Interviewer: One phenylalanine stands out among the lysines and arginines of this site. What protein is it part of?

Designer: The target is the protein component of ribonuclease P from Clostridia, and the phenylalanine sits in a helix beside a beta sheet. Every structure and outcome here is computed, and none has been measured.

Interviewer: The target sequence is MCRPNDMQQQYRIRKNGQFRYVYRKGKGAGGQLMGLTYLRSGRMQVGFSVSKKVGNAVVRNRVKRRMREYFRLRMPQLRTGQYVFTARPAAAQADYHTLARDMEALLKRLGLHKPLL

The starting 92-residue minibinder is ESILEELVRLLKSNGFSIEYDDLDFDNDDDNVRLGIITIKSEEAGREAFALALRFRRRRRRRGRKIDVYYRFDEDTGTATLYIEVKEEEEEQ

Folding the sequences together gives this model.
């Protein structure tokens, strides 16, 4: 069961054309568990994809949910733009903390945190 | 065997060392598939892309809706082919 507004729908990328656009135009970084592609934009938008090799639909949805939860918590500290996270098969075995660490490393590598005040 | 799997088989038979991921998107569109093929060499990636473009041309001549993109990520040293296929609709 999804709680309404955990990740506000206005921030979610939900059309394949938009995923494709970010993949084509964005700047990417890759880690062991996932990749991140970022495209600078005046709007905050985020999309999530998961390799089908991660597992069945239950496992894949769990990985998507963990990525959404992490990003939601970090979003206020991030630069605006279009983010696409793509989980690799290794993400199936990762606990939340390991997944979050990989996501944070990707954000740092691409320099996506706002300056501290 | 899907079109994405056909392309993977073609690339492997031509000696490319590849990693393939068929993607499940957190999205509303379910009639378009996107897969990625990862190659840990820029040069091999460009060669694989050329072969994928020929594969795309042959499938388009048979009426299939397929597109292929290439990108190289200097951070990881990896080339990525993005393969987008609009699946044939079962005429329902």
């Amino acid at each position: 069961m999804c709680r309404p507004n955990d990740m506000q729908q206005q921030y979610r990328i939900r059309k394949n054309g938009q995923f494709r656009y970010v993949y084509r135009k964005g700047k990417g970084a890759g880690g062991q568990l996932m990749g991140l592609t970022y495209l600078r934009s005046g709007r905050m938008q985020v999309g999530f994809s998961v390799s089908k090799k991660v597992g069945n639909a239950v496992v894949r949805n769990r990985v998507k949910r963990r990525m959404r939860e992490y990003f939601r918590l970090r979003m206020p500290q991030l630069r605006t733009g279009q983010y696409v996270f793509t989980a690799r098969p290794a993400a199936a075995q990762a606990d939340y903390h390991t997944l979050a660490r990989d996501m944070e490393a990707l954000l740092k590598r691409l320099g996506l945190h706002k300056p501290l005040l | 065997e899907s079109i994405l799997e056909e392309l993977v088989r073609l690339l492997k038979s031509n000696g490319f060392s590849i990693e393939y991921d068929d993607l499940d998107f957190d999205n509303d569109d379910d009639n378009v598939r996107l897969g990625i093929i990862t190659i840990k060499s820029e040069e091999a990636g460009r060669e694989a892309f050329a072969l994928a473009l020929r594969f795309r041309r042959r499938r388009r001549r048979r009426g299939r809706k397929i597109d292929v993109y290439y990108r190289f990520d200097e951070d990881t040293g990896t080339a990525t082919l993005y393969i987008e296929v609009k699946e044939e609709e079962e005429e329902q």

How do they meet?

Designer: The binder's first strand pairs with the target's backbone at V50 and K52. An acidic binder loop follows, reaching target R12, R14 and K64, while the binder's sheet faces the target helix carrying that phenylalanine, F19.

Interviewer: The first round mutates the binder with F25V/D75Y. What happens?

Designer: The pair is expected to enhance affinity. In the acidic loop, V25 keeps the packing on target F19 and S49 but gives up target Y23 and a backbone hydrogen bond to K64. Y75, in another loop, lies against target R109 as the aspartate did, perhaps offering a broader surface. Neither can be credited alone, and both enter the running best.

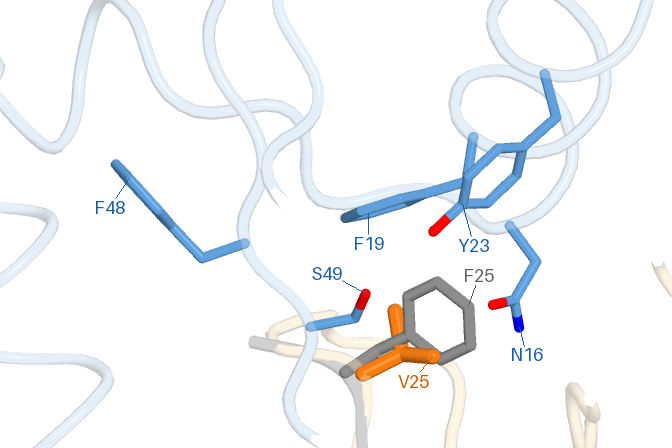
F25V near target F19, Y23 and S49, with the old side chain gray, the new one orange and target residues blue. In every panel, a dashed line is a polar contact in that particular model; the description keeps to bonds found in a majority of the models.

Interviewer: What about N14A?

Designer: It is predicted to be tolerated, with no gain, so the running best stays. Neither residue makes lasting contact with the target from this spot in the binder's first helix.

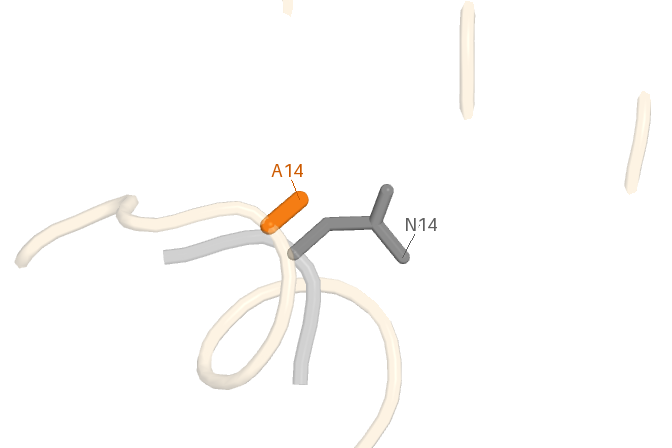
N14A, with no target residue close enough to be drawn.

Interviewer: And Y20I, in the first strand?

Designer: That is a poorer predicted binder. Both residues hydrogen-bond to target K53 through their backbone, so the contacts don't explain the loss.

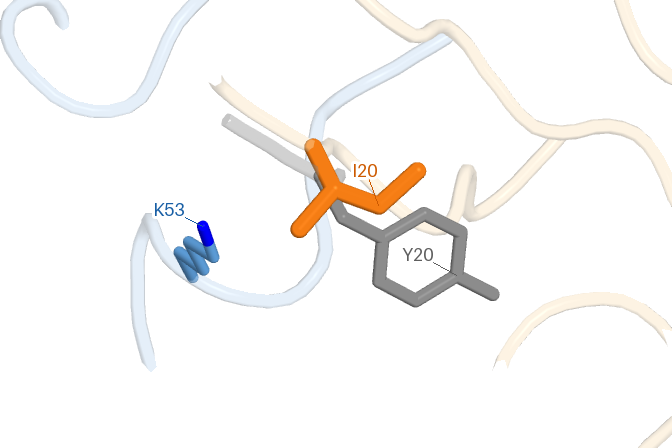
Y20I beside target K53.

Interviewer: How does Y20P compare?

Designer: The modelled interface improves, and P20 is carried forward. The backbone bond to target K53 persists, binder D21 now rests against K53 too, and binder L34 regains a contact with target Y23. Proline restricts the backbone, which may settle this stretch in a useful shape.

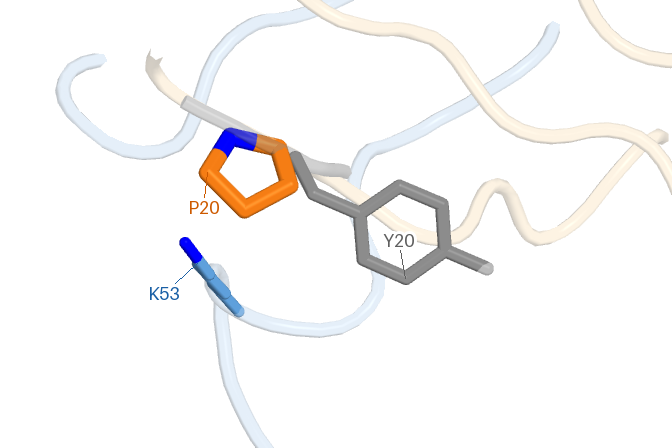
Y20P beside target K53.

Interviewer: What does D22P/T38E do?

Designer: It is expected to reduce affinity sharply. P22 keeps the backbone pairing with target K52, and E38, in the second strand, turns a glancing contact with target R88 into a salt bridge. However, binder D21 and L23 lose their packing on target S51, and binder D24 its packing on K64. The paired strand may sit less snugly, though the pair can't tell us which mutation is responsible.

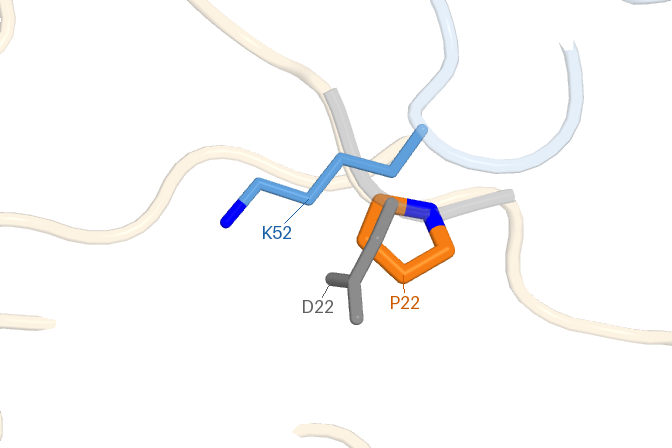
D22P beside target K52.

Interviewer: Further along the first strand, L23F/D24N?

Designer: This is predicted to be very damaging, and no reliable complex emerges. L23 packs on target S51 and T86, while D24 pairs with target V50 and forms salt bridges with R60 and K64. Asparagine removes that charge, and phenylalanine may crowd the strand. Either could be enough.

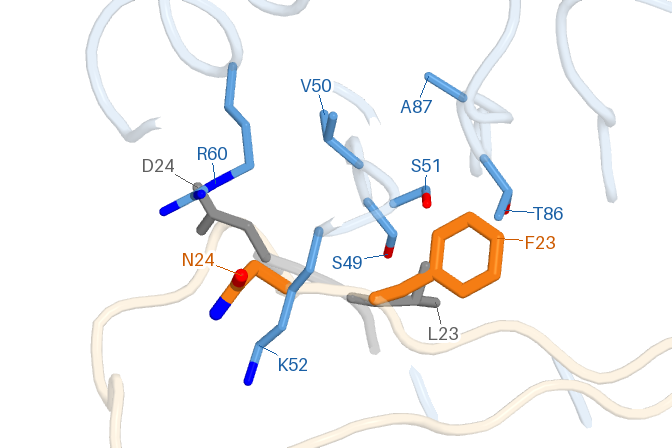
L23F/D24N near target V50, S51, R60 and T86.

Interviewer: What comes of V25F/A79F?

Designer: It is expected to hurt. The restored F25 reaches target Y23 again, but binder D24 stops packing on target K64 and binder R71 loses its hydrogen bond to the backbone of target G26. Position 79, in the fourth strand, stays clear of the target. The result is consistent with a preference for valine at 25, although F79 could be disturbing the binder itself.

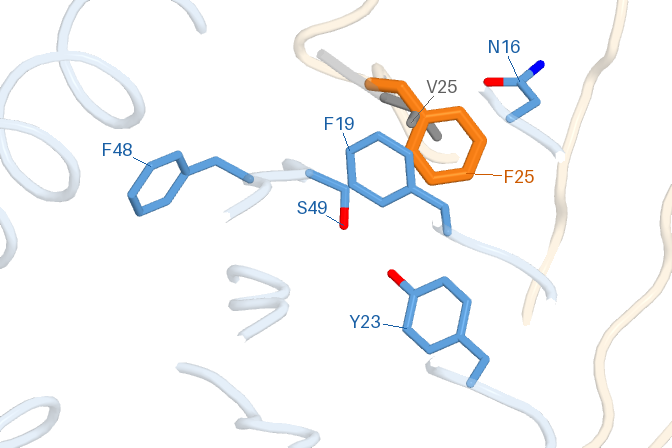
V25F near target F19, Y23 and S49.

Interviewer: Back in the first strand, D21H?

Designer: The modelled interface deteriorates. Histidine keeps the hydrogen bond and packing with target S51, and trades contact with target K53 for P89. Losing a negative charge near that lysine may be the cost.

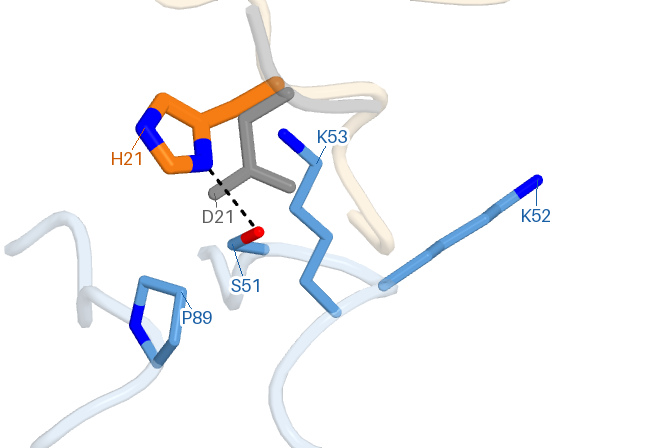
D21H among target S51, K53 and P89.

Interviewer: And D21H/N27L together?

Designer: That combination is a better predicted binder and becomes the running best. H21 makes the same contacts as before. In the loop, N27 touched target R14 and hydrogen-bonded to N16, whereas L27 packs on N16 and F19. Binder L34 also reaches F19, and binder D26 and D28 gain salt bridges with target K64 and K15, though binder L23 leaves target S51 and T86. Since D21H alone was unfavorable, the leucine appears responsible, probably by covering the phenylalanine with a nonpolar side chain.

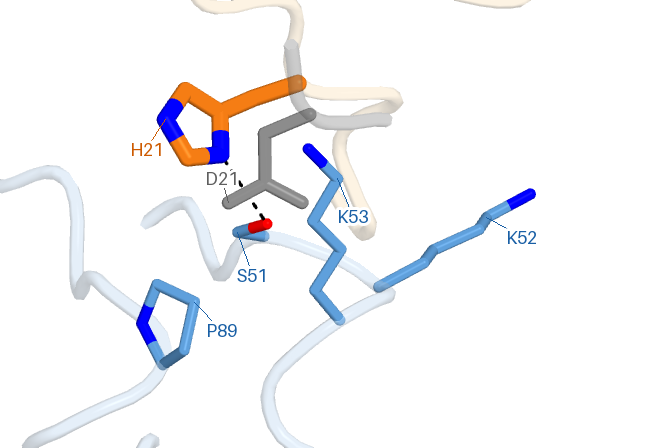
D21H near target S51, K52, K53 and P89.

Interviewer: How does L27V/V32L fare?

Designer: It is a much poorer predicted binder. V27 still touches target N16 and F19, adding R14, and L32 in the second strand still touches N16. But the new salt bridges from binder D26 and D28 disappear, as does binder L34's contact with F19. The loop's fit seems sensitive to side-chain shape at one or both positions.

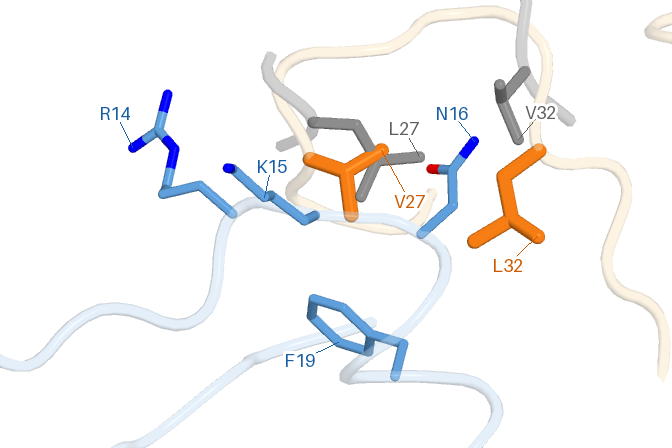
L27V/V32L near target R14, N16 and F19.

Interviewer: What about L23A/L34R?

Designer: That is expected to hurt badly, leaving no convincing placement for the binder. In the running best, L23 rests on target S49 and L34 on target F19. Alanine removes nonpolar bulk, while arginine brings a positive charge to an already positive surface, and both are plausible causes.

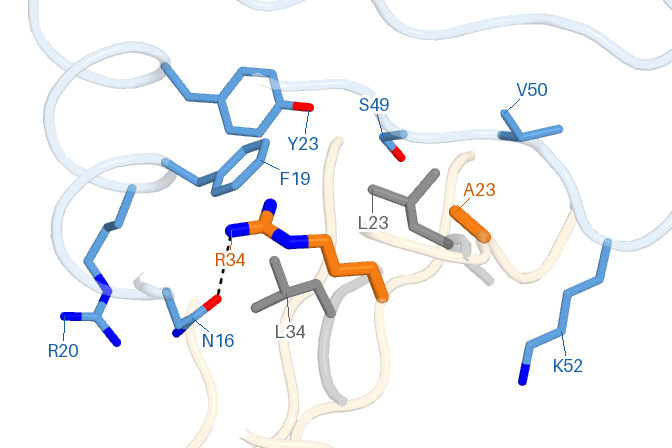
L23A/L34R near target F19, R20, Y23 and S49.

Interviewer: And S17D/R71K?

Designer: Predicted affinity is essentially unchanged, and the running best stands. Loop position 17 has no persistent contact with the target. In the third strand, lysine reproduces arginine's hydrogen bonds to the backbone of target Y23 and G26 and its packing on R24, so either long donor seems to serve.

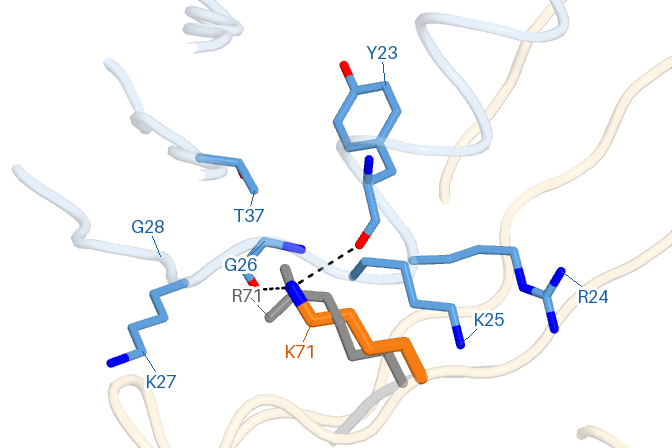
R71K near target Y23, R24 and G26.

Interviewer: What happens with P20F/D22P?

Designer: The pair is predicted to be tolerated, without an advantage, so it isn't kept. Backbone bonds to target K53 and K52 survive. The salt bridge from position 22 to K52 goes, but so does the unfavorable closeness of binder R33 to that lysine, which may compensate. Proline at 22 can apparently be accommodated in some settings.

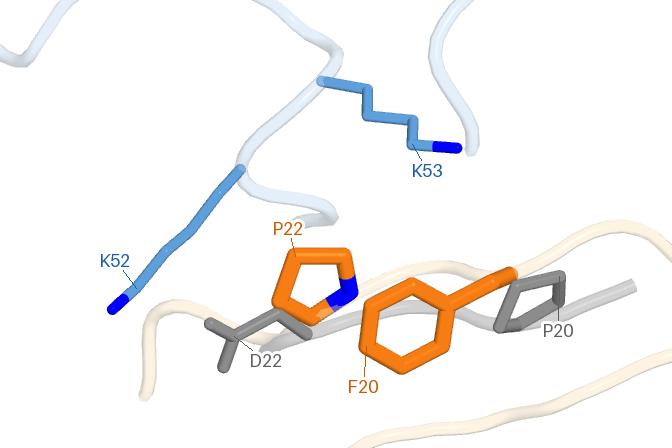
P20F/D22P beside target K52 and K53.

Interviewer: And P20Y/L27E?

Designer: The modelled interface deteriorates severely. Y20 keeps the backbone bond to target K53. E27 leaves target N16 and F19 for R14 and K15, taking over the backbone bond to R14 from binder D28, which also loses its salt bridges with R14 and K15. The glutamate seems to displace a useful acid while abandoning the phenylalanine, though giving up P20 may contribute.

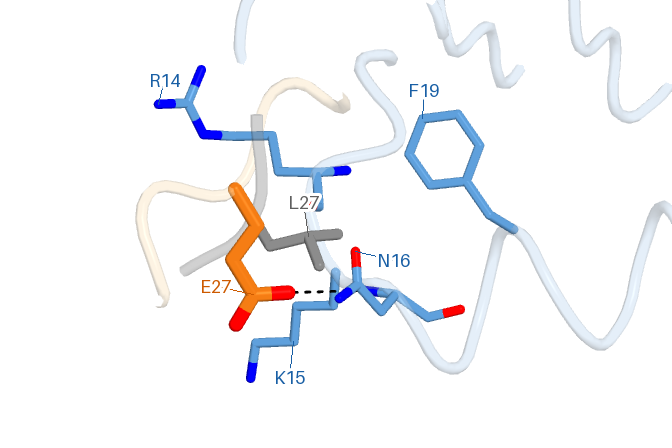
L27E near target R14, K15, N16 and F19.

Interviewer: What does V25W/D73Q bring?

Designer: A large predicted loss of affinity, with no dependable bound arrangement. Tryptophan may be too big for valine's place against target F19 and S49. The pair also replaces D73, which hydrogen-bonds from the third strand to the backbone of target G28, so the blame is uncertain.

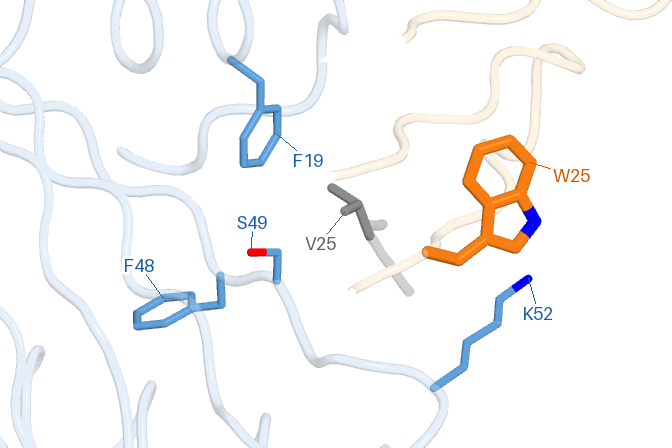
V25W laid onto the earlier design's pose, near target F19, F48 and S49.

Interviewer: How about D22P/L81I?

Designer: It is predicted to be highly damaging, and the binder finds no clear position on the target. D22 supplies backbone pairing and a salt bridge to target K52, while L81, in the fourth strand, has no regular target contact. Given that P22 was accommodated alongside F20, its neighbors may matter, or I81 may upset the binder's fold.

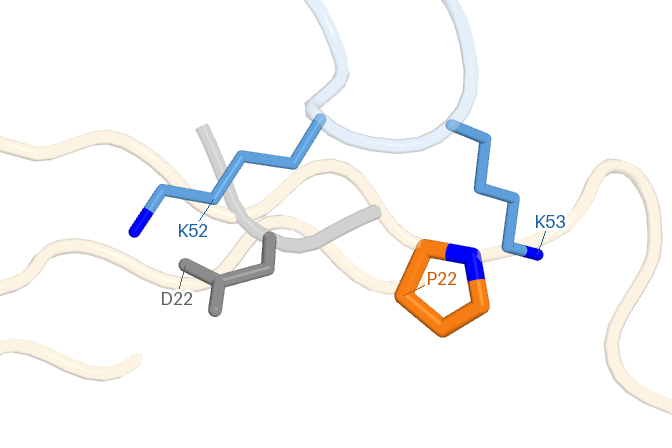
D22P laid onto the earlier design's pose, beside target K52 and K53.

Interviewer: And D28L/R71L?

Designer: This is expected to reduce affinity greatly, and the modelled complex is too uncertain to read. Leucine can replace neither D28's salt bridges with target R14 and K15 nor R71's hydrogen bonds to the target backbone. Either loss could explain it.

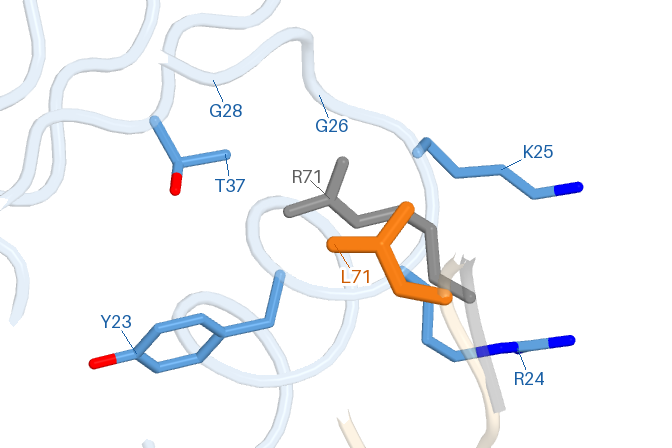
R71L laid onto the earlier design's pose, near target Y23, R24 and G26.

Interviewer: What is the outcome of T38E/Y69I?

Designer: It is predicted to be advantageous, and both mutations join the running best. E38 forms a salt bridge with target R88, where threonine had no lasting contact. In the third strand, I69 keeps the packing on target R20 and R24 and adds Y23. Binder D67 gains a salt bridge with target R24, and binder D73 a hydrogen bond to the backbone of target G30. The smaller isoleucine may let the sheet settle closer, but the credit can't be divided.

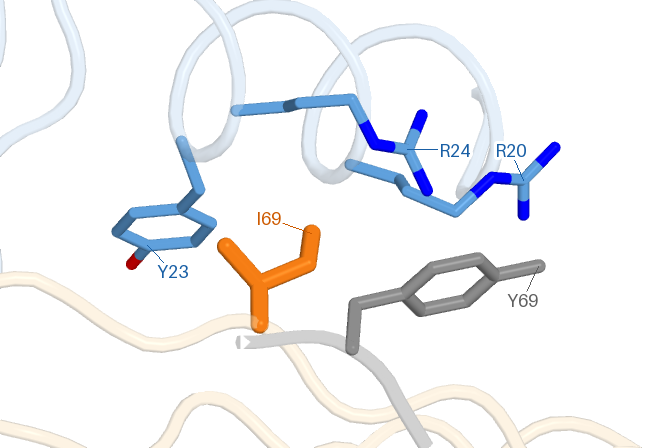
Y69I against target R20, Y23 and R24.

Interviewer: And I36L/L53E?

Designer: It is expected neither to help nor to hurt, so it isn't kept. L36, in the second strand, packs on target T86, which isoleucine only grazed, and position 53, in the second helix, stays off the interface. The extra packing brings no evident benefit.

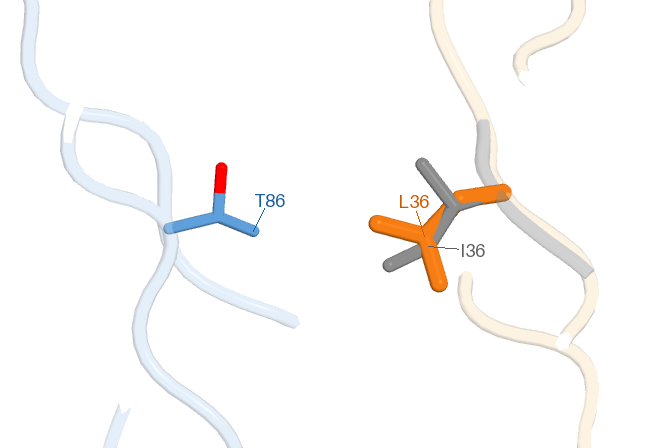
I36L beside target T86.

Interviewer: Which design comes out best overall?

Designer: The one carrying Y20P/D21H/F25V/N27L/T38E/Y69I/D75Y. It is a far better predicted binder than the start, and its interface is modelled with confidence.

Its sequence is ESILEELVRLLKSNGFSIEPHDLDVDLDDDNVRLGIIEIKSEEAGREAFALALRFRRRRRRRGRKIDVIYRFDEYTGTATLYIEVKEEEEEQ

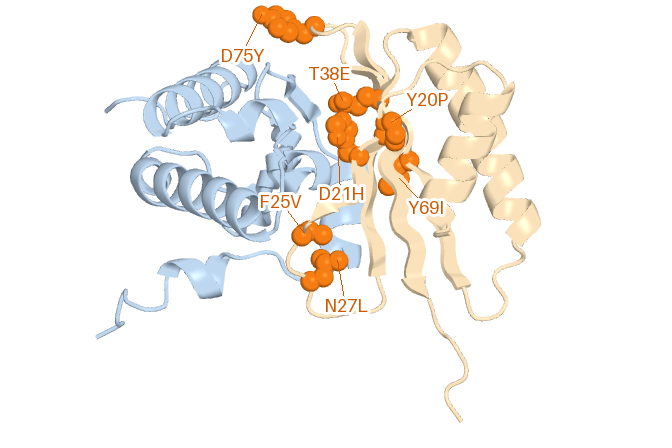
The final complex, with the target pale blue, the binder pale orange and side chains that differ from the start as orange spheres.

Interviewer: So what does this target want from a binder?

Designer: The predictions favor a strand paired with target V50 and K52, with proline at binder position 20. They favor moderately sized nonpolar side chains: V25, L27 and L34 around target F19, L23 on target S49, and I69 against target Y23. Around these, acids meet the target's positive charges, with binder D22 on K52, D24 on R60 and K64, D26 on R12 and K64, D28 on R14 and K15, E38 on R88, and D67 and E84 on R20. Binder position 71 suits a long hydrogen-bond donor.

They disfavor large aromatics at binder positions 23 and 25, charges at 27 and 34, and losing the acids at 24 and 28, while proline at 22 is risky. Those warnings come from paired mutations, so each is tentative for a single position.